The target is the bacillithiol system redox-active protein YtxJ from Flavobacteriaceae.

Target sequence: MGILKSLFGSSEASKPKNNLNWIALNSIEQLDEIEQKSNSKYQAIFKHSTRCGISSGVLRQFERQEDTGEVDFYLLDLLSFRQISEEITSKFGVMHQSPQLIVLKDGAVVAHGSHYDIMSVKI

Starting minibinder sequence: SRPFEMMDQIIQAYYILVGGDNEFTRKAYQIEYDLMHSGLSDEEIMEIFLKRMAELFEEWKRENQ

Co-folded model of the target and the binder:
Amino acid sequence: MGILKSLFGSSEASKPKNNLNWIALNSIEQLDEIEQKSNSKYQAIFKHSTRCGISSGVLRQFERQEDTGEVDFYLLDLLSFRQISEEITSKFGVMHQSPQLIVLKDGAVVAHGSHYDIMSVKI
Amino acid sequence: SRPFEMMDQIIQAYYILVGGDNEFTRKAYQIEYDLMHSGLSDEEIMEIFLKRMAELFEEWKRENQ
């Protein structure tokens, strides 16, 4: 049972444990690259706000997953790059939410989730 | 921008109250999008946003009791 460990944030939970190799999403041109790369490898975009408790909590839990090398993980900082979130809506048809995970394969969004539902998204 | 961050935080609080992602949250993010593209000042955006969210939540409560 992990509830009491989670509440106290003891041993390993007290340190940020990031098992993912995040690629910074910081330019509009990267969205075209992501779309093209999705033809051969899953692409995941995580929209994050560092000033939001839900976003920070979900991010910490999400990045503890094993990185099998089968997915490219992009991290979008919404405080710095809100315009990229707007372009994601225009290009891929998924309205902005925060936090939000969007998964692409073969040029299309195959899954997305927001808030705590991110933890249920299968890649 | 400060209104974008604040609106996201407020919508996240409502997400807890309405029990998940649903038509309420979809409409809330649409209001955010429209206000961020409105050309209004930060103060006007927040004033309108808070009013619209209160109205939207009252409507949601009537429909969902």
């Amino acid at each position: 049972m992990g509830i009491l460990k989670s509440l106290f944030g003891s041993s390993e939970a007290s340190k940020p444990k990031n098992n993912l190799n995040w690629i910074a999403l910081n330019s509009i041109e990267q969205l075209d690259e992501i779309e093209q790369k999705s033809n051969s490898k899953y692409q995941a975009i995580f929209k994050h706000s560092t000033r939001c408790g839900i976003s920070s909590g979900v991010l910490r839990q999400f990045e503890r997953q094993e990185d099998t090398g089968e997915v490219d993980f992009y991290l979008l900082d919404l405080l710095s790059f809100r315009q990229i979130s707007e372009e994601i809506t225009s290009k891929f048809g998924v309205m902005h939410q925060s936090p939000q995970l969007i998964v692409l394969k073969d040029g299309a969004v195959v899954a997305h989730g927001s808030h705590y539902d991110i933890m249920s998204v299968k890649i | 921008s400060r209104p974008f961050e604040m609106m996201d935080q407020i919508i996240q609080a409502y997400y807890i109250l309405v029990g998940g992602d649903n038509e309420f949250t979809r409409k809330a993010y649409q209001i955010e999008y429209d206000l961020m593209h409105s050309g209004l000042s930060d103060e006007e955006i927040m004033e309108i946003f808070l009013k619209r969210m209160a109205e939207l939540f009252e409507e949601w409560k009537r429909e969902n009791q």

Nothing here is measured in the laboratory; all structures and binding effects are computational predictions.

## Variant 1: S1D

Does S1D make the binder stick better to the target?

Prediction: Yes, it improves modelled binding. Binder Ser1, in the loop before helix 1, only grazes target Arg82. Aspartate rests against that arginine and forms a salt bridge with it, so pairing opposite charges probably explains the gain. S1D is carried forward.

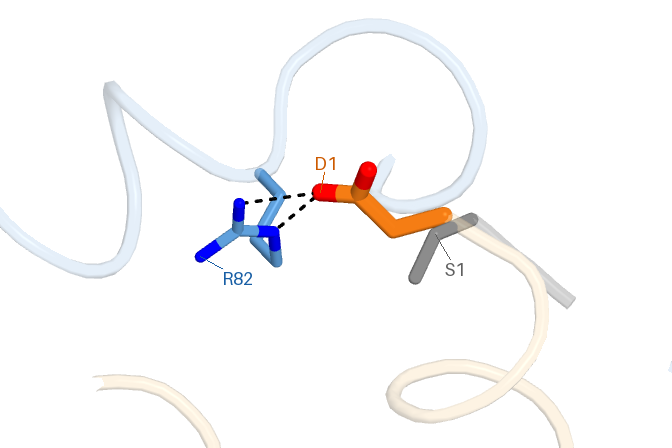
S1D beside target Arg82, with the old side chain gray, the new one orange and the target residue blue. In every panel, a dashed line is a polar contact in that particular model; some don't hold up in repeat predictions, and the text doesn't count them.

## Variant 2: Y15H

Should Y15H be considered a downgrade from the best design so far?

Prediction: Yes, a large one. In helix 1, binder Tyr15 lies against target Ile54, His115 and Tyr116 and hydrogen-bonds to the backbone of Tyr116. The variant cannot be placed reliably on the target. Histidine may be too short and polar to cover this patch, and tyrosine stays.

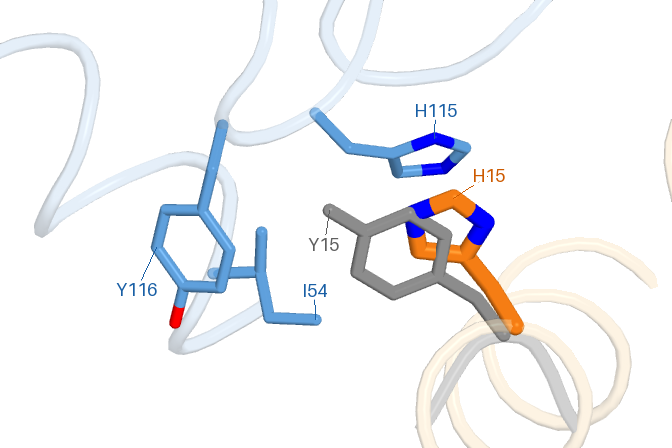
Y15H overlaid on the earlier pose, with target Ile54, His115 and Tyr116.

## Variant 3: E5L

Relative to the best design so far, would E5L raise or lower binding?

Prediction: Neither; expected binding is about the same. Binder Glu5, in helix 1, touches target Leu79 and forms a salt bridge with target Arg51. Leucine keeps only the Leu79 contact, suggesting that this charge pair is dispensable. Glu5 is retained.

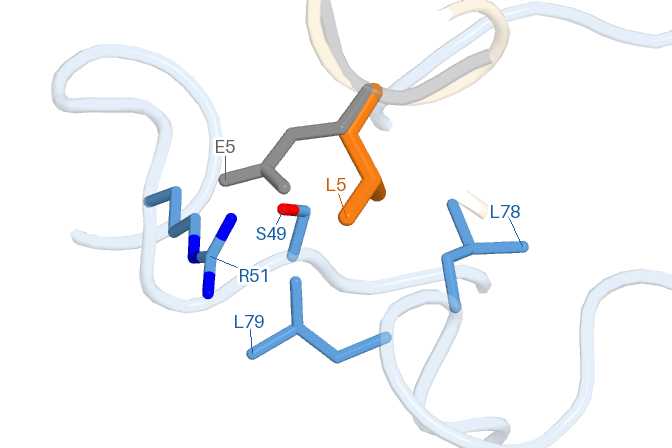
E5L with target Ser49, Arg51, Leu78 and Leu79.

## Variant 4: D21Q/Y29T

Does D21Q/Y29T help the binder hold the target?

Prediction: No, computed binding is far worse. Binder Asp21, in a loop, hydrogen-bonds to target His115 but sits near the like-charged target Asp117. Binder Tyr29, in helix 2, contacts target His96, Gln97 and His115, with hydrogen bonds to His115 and the Ser98 backbone. No dependable bound arrangement emerges for the pair, which is dropped. Losing the ring may outweigh any relief of repulsion, though the effects cannot be separated.

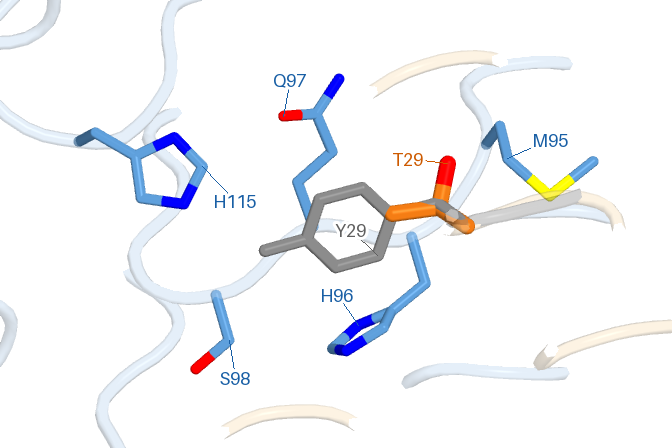
Y29T overlaid on the earlier pose, with target Met95, His96, Gln97, Ser98 and His115.

## Variant 5: D8Q

Is D8Q a step down from the best design so far?

Prediction: Yes, a steep one. Binder Asp8, in helix 1, hydrogen-bonds to target His96 and touches target Ser98. With glutamine, the binder's placement is uncertain. An amide can still form hydrogen bonds, so the missing negative charge may be what matters. Asp8 stays.

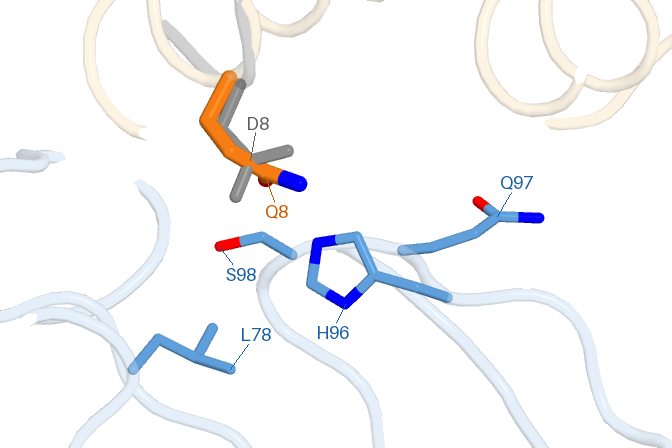
D8Q overlaid on the earlier pose, with target Leu78, His96, Gln97 and Ser98.

## Variant 6: F4L

Would F4L be expected to raise or lower binding?

Prediction: Lower it, most likely by a lot. The ring of binder Phe4, in helix 1, leans on target Arg82 and His96. Leucine gives no trustworthy model of the complex and is not kept. Although hydrophobic, it lacks the broad, flat face that plausibly suits those neighbours.

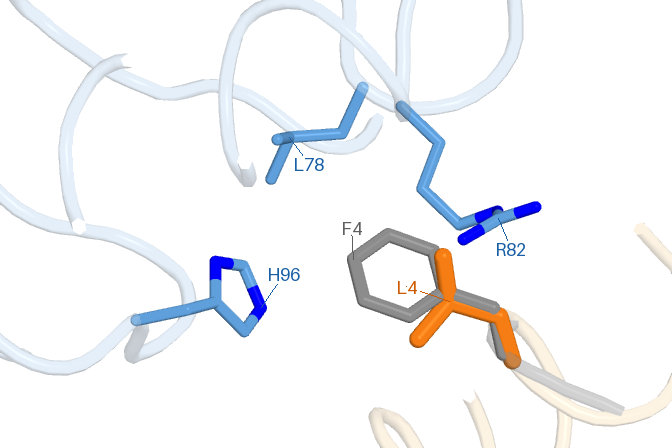
F4L overlaid on the earlier pose, with target Leu78, Arg82 and His96.

## Variant 7: H37M

Does H37M make the binder stick better?

Prediction: No, it makes modelled binding much worse. Binder His37, in helix 2, meets target Glu86, while the methionine variant has no well-defined position on the target. A polar ring may suit an acidic neighbour better, but that contact hardly explains so large a drop. His37 remains.

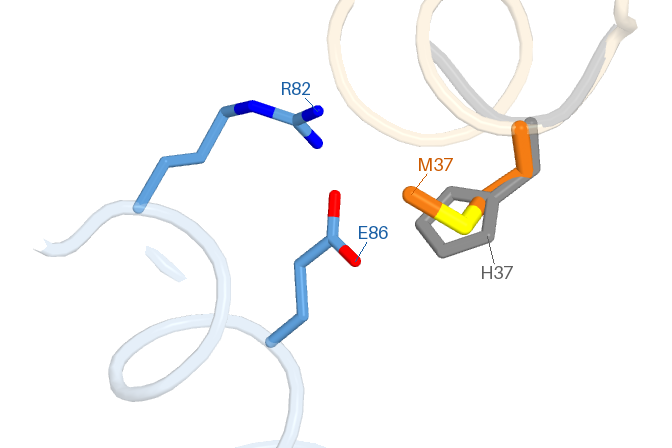
H37M overlaid on the earlier pose, with target Arg82 and Glu86.

## Variant 8: Y15R/Y29Q

Should Y15R/Y29Q count as a downgrade from the best design so far?

Prediction: Yes, a severe one. Binder Tyr15 covers target Ile54, His115 and Tyr116, while binder Tyr29 covers target His96, Gln97 and His115. With both replaced, the contacts cannot be predicted reliably. Flexible polar chains probably fill these spaces poorly, although neither substitution can be blamed alone. Both tyrosines stay.

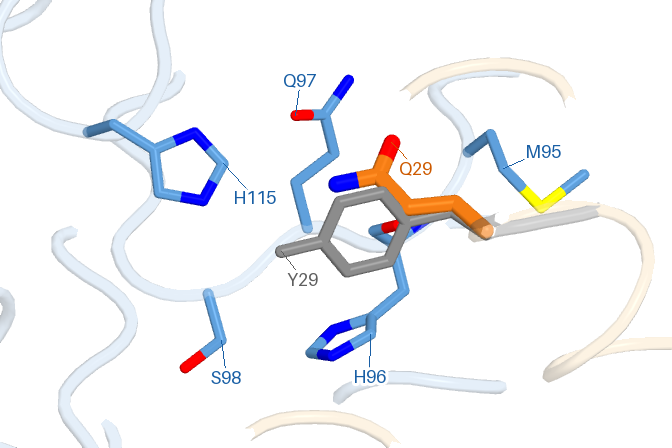
Y29Q overlaid on the earlier pose, with target Met95, His96, Gln97, Ser98 and His115.

## Variant 9: D8E/M36L

Relative to the best design so far, would D8E/M36L raise or lower binding?

Prediction: Raise it, most likely. Binder Glu8 keeps aspartate's charge and hydrogen bond to target His96, and adds a hydrogen bond to target Ser98. In helix 2, binder Leu36 rests on target Arg82 as methionine does.

Elsewhere, binder Phe4 trades target His96 for Leu79, and binder Tyr29 settles against target Ser98. Binder Gln12 and Asp21 lose hydrogen bonds to the side chains of target Ser98 and His115, respectively. The longer acid may fit better, but the gain belongs to the pair, and both substitutions are carried forward.

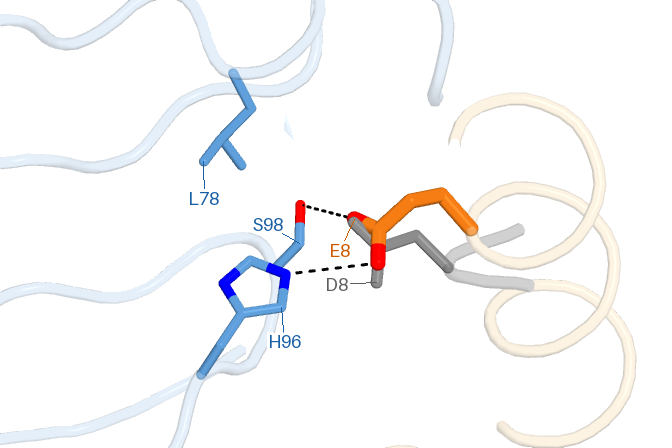
D8E with target Leu78, His96 and Ser98.

## Variant 10: R26M

Does R26M improve the binder's grip?

Prediction: No, computed binding is far weaker. Binder Arg26, in helix 2, only brushes target Gln97, yet methionine leaves the bound arrangement unresolved. The contacts do not explain this result. Arg26 is kept.

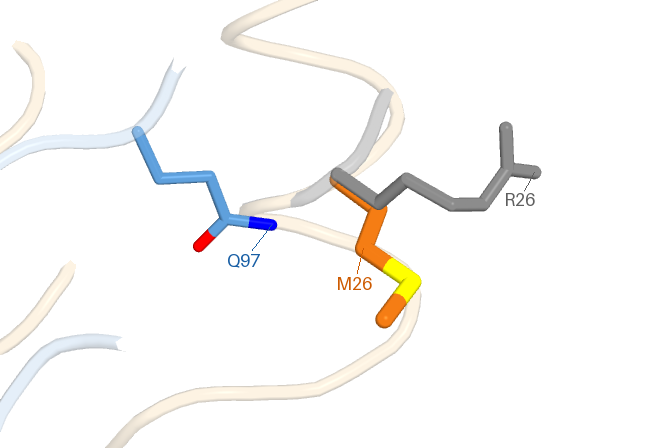
R26M overlaid on the earlier pose, with target Gln97.

## Variant 11: E5R

Is E5R a downgrade from the best design so far?

Prediction: No, essentially a lateral move. Binder Arg5 touches target Leu79, just as Glu5 does. Binder Asn22 gains a hydrogen bond to target His115, while binder Phe4 loses contact with target Leu78. Glutamate, leucine and arginine fare alike, so charge seems unimportant here. Glu5 stays.

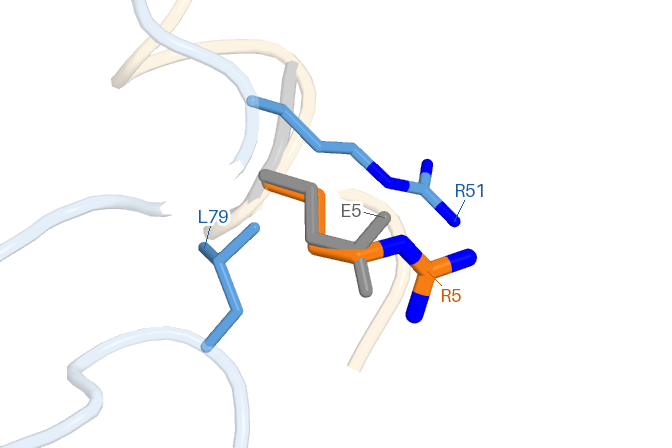
E5R with target Arg51 and Leu79.

## Variant 12: Y29R

Would Y29R be expected to strengthen or weaken binding?

Prediction: Weaken it greatly, in all likelihood. Binder Tyr29 lies along target His96, Gln97 and Ser98 and hydrogen-bonds to the Ser98 backbone. Arginine yields no convincing placement and is set aside. It offers length and hydrogen-bond donors, but presumably cannot match tyrosine's rigid, uncharged shape.

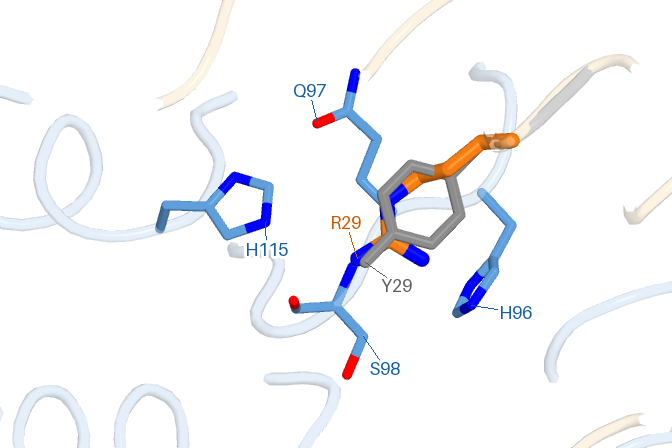
Y29R overlaid on the earlier pose, with target His96, Gln97, Ser98 and His115.

## Variant 13: I16L/R26I

Does I16L/R26I make the binder stick better?

Prediction: No, modelled binding falls sharply. In helix 1, binder Leu16 preserves isoleucine's contact with target Ile54. Binder Ile26 loses arginine's light touch on target Gln97, and binder Tyr33 parts from target Met95. Together with R26M, this suggests that Arg26 has a supporting role, although I16L may contribute to the drop. Neither substitution is kept.

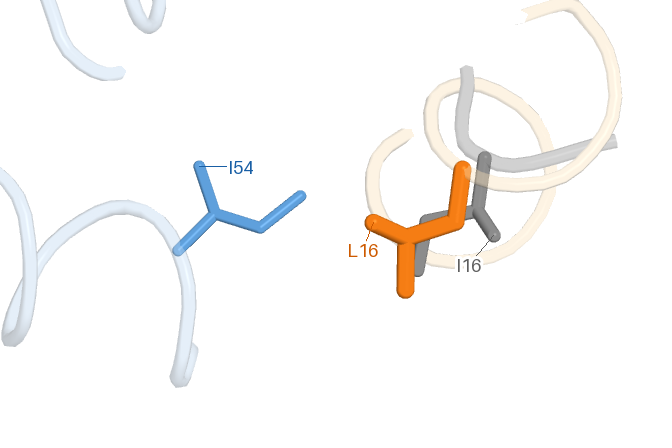
I16L with target Ile54.

## Variant 14: E8K

Should E8K be considered a downgrade from the best design so far?

Prediction: Yes, a major one. Binder Glu8 hydrogen-bonds to target His96 and Ser98, whereas the lysine variant finds no reliable fit. Both acids fare much better than glutamine or lysine, which points to a preference for negative charge. Glu8 remains.

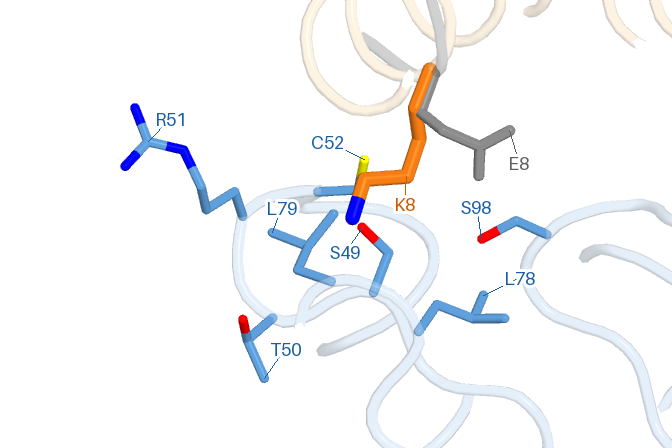
E8K overlaid on the earlier pose, with target residues including Arg51, Cys52, Leu78, Leu79 and Ser98.

## Variant 15: D1S/F4Y

Relative to the best design so far, would D1S/F4Y raise or lower binding?

Prediction: Lower it, most likely. Binder Ser1 gives up the salt bridge to target Arg82, and binder Tyr4 keeps phenylalanine's contacts with target Leu79 and Arg82 but not Leu78. Binder Gln9 and His37 gain hydrogen bonds to the target's Arg51 backbone and Glu86, respectively, while binder Tyr33 loses target Met95. Undoing S1D probably accounts for some of the decline, leaving the effect of F4Y unclear. The pair is dropped.

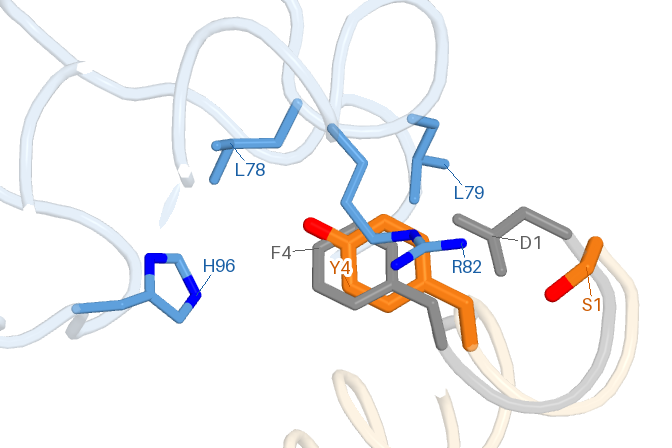
D1S/F4Y with target Leu78, Leu79, Arg82 and His96.

## Variant 16: Y29F/E32L

Does Y29F/E32L help the binder hold the target?

Prediction: No, expected binding is much worse. Phenylalanine keeps the ring of binder Tyr29 but lacks the hydroxyl for bonding to the target's Ser98 backbone. Binder Glu32, also in helix 2, makes only glancing contact with target His96. How the variant would sit is uncertain. The missing hydroxyl is a plausible cause, but so is replacing the acid with leucine. Neither change is kept.

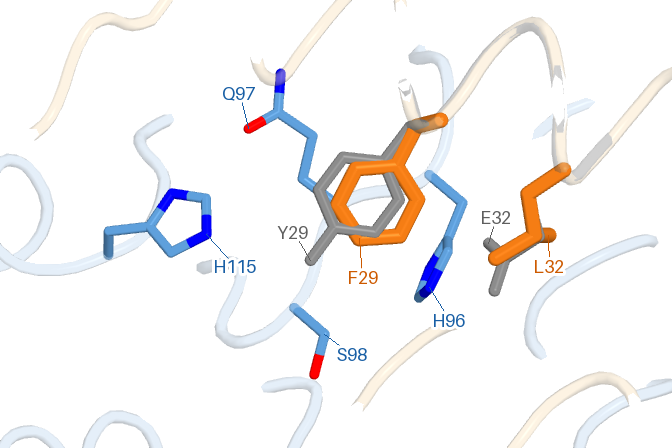
Y29F/E32L overlaid on the earlier pose, with target His96, Gln97, Ser98 and His115.

## Variant 17: N22K

Is N22K a downgrade from the best design so far?

Prediction: No, an upgrade. Binder Asn22, at the start of helix 2, has no lasting contact with the target. The longer, positively charged lysine forms a salt bridge with target Asp117, which apparently outweighs binder Ile16 losing touch with target Ile54. N22K is carried forward.

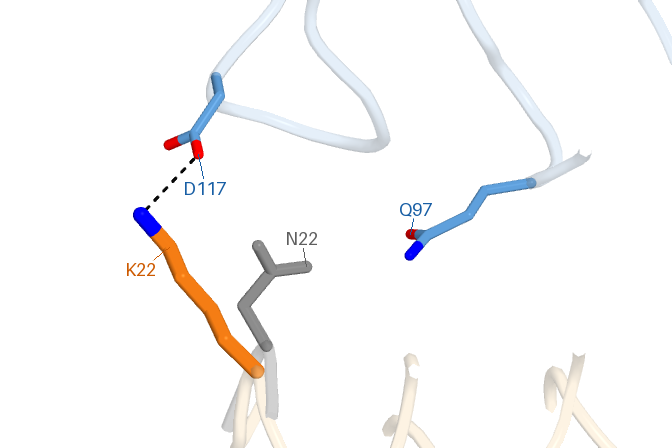
N22K with target Gln97 and Asp117.

## What this target wants from a binder

The best design overall carries S1D/D8E/N22K/M36L. It is predicted to bind far better than the start, and its interface is modelled with confidence.

Final sequence: DRPFEMMEQIIQAYYILVGGDKEFTRKAYQIEYDLLHSGLSDEEIMEIFLKRMAELFEEWKRENQ

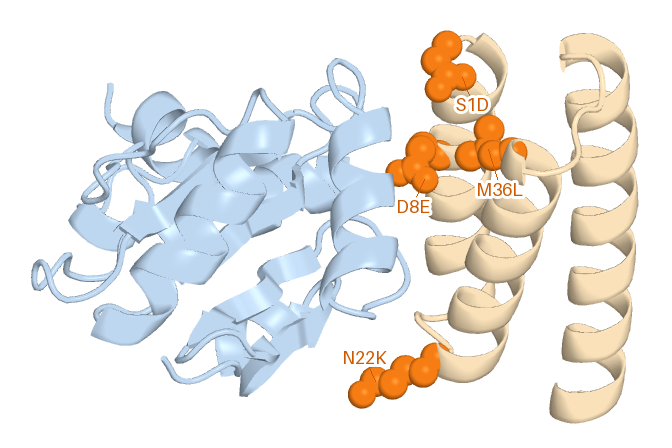
The whole final complex, with the target pale blue, the binder pale orange and side chains that differ from the start as orange spheres.

The predictions favor an interface built on aromatic binder residues: Phe4 against target Leu78, Leu79 and Arg82; Tyr15 against target Ile54, His115 and Tyr116; and Tyr29 along target His96, Gln97 and Ser98, with a hydrogen bond to the backbone there.

Around these rings, they favor well-placed charges on the binder: aspartate at position 1 for target Arg82, an acid at position 8 for target His96, and lysine at position 22 for target Asp117. Binder Gln12 adds contact with target Cys52 and Ile54, while binder Tyr33, Leu36 and His37 meet target Met95, Arg82 and Glu86, respectively. Binder position 5 tolerates acidic, hydrophobic or basic side chains.

The predictions disfavor leucine at binder position 4, histidine at 15, arginine at 29, methionine at 37, and a neutral or positive side chain at 8. They also favor leaving binder Arg26 in place, however little of the target it touches.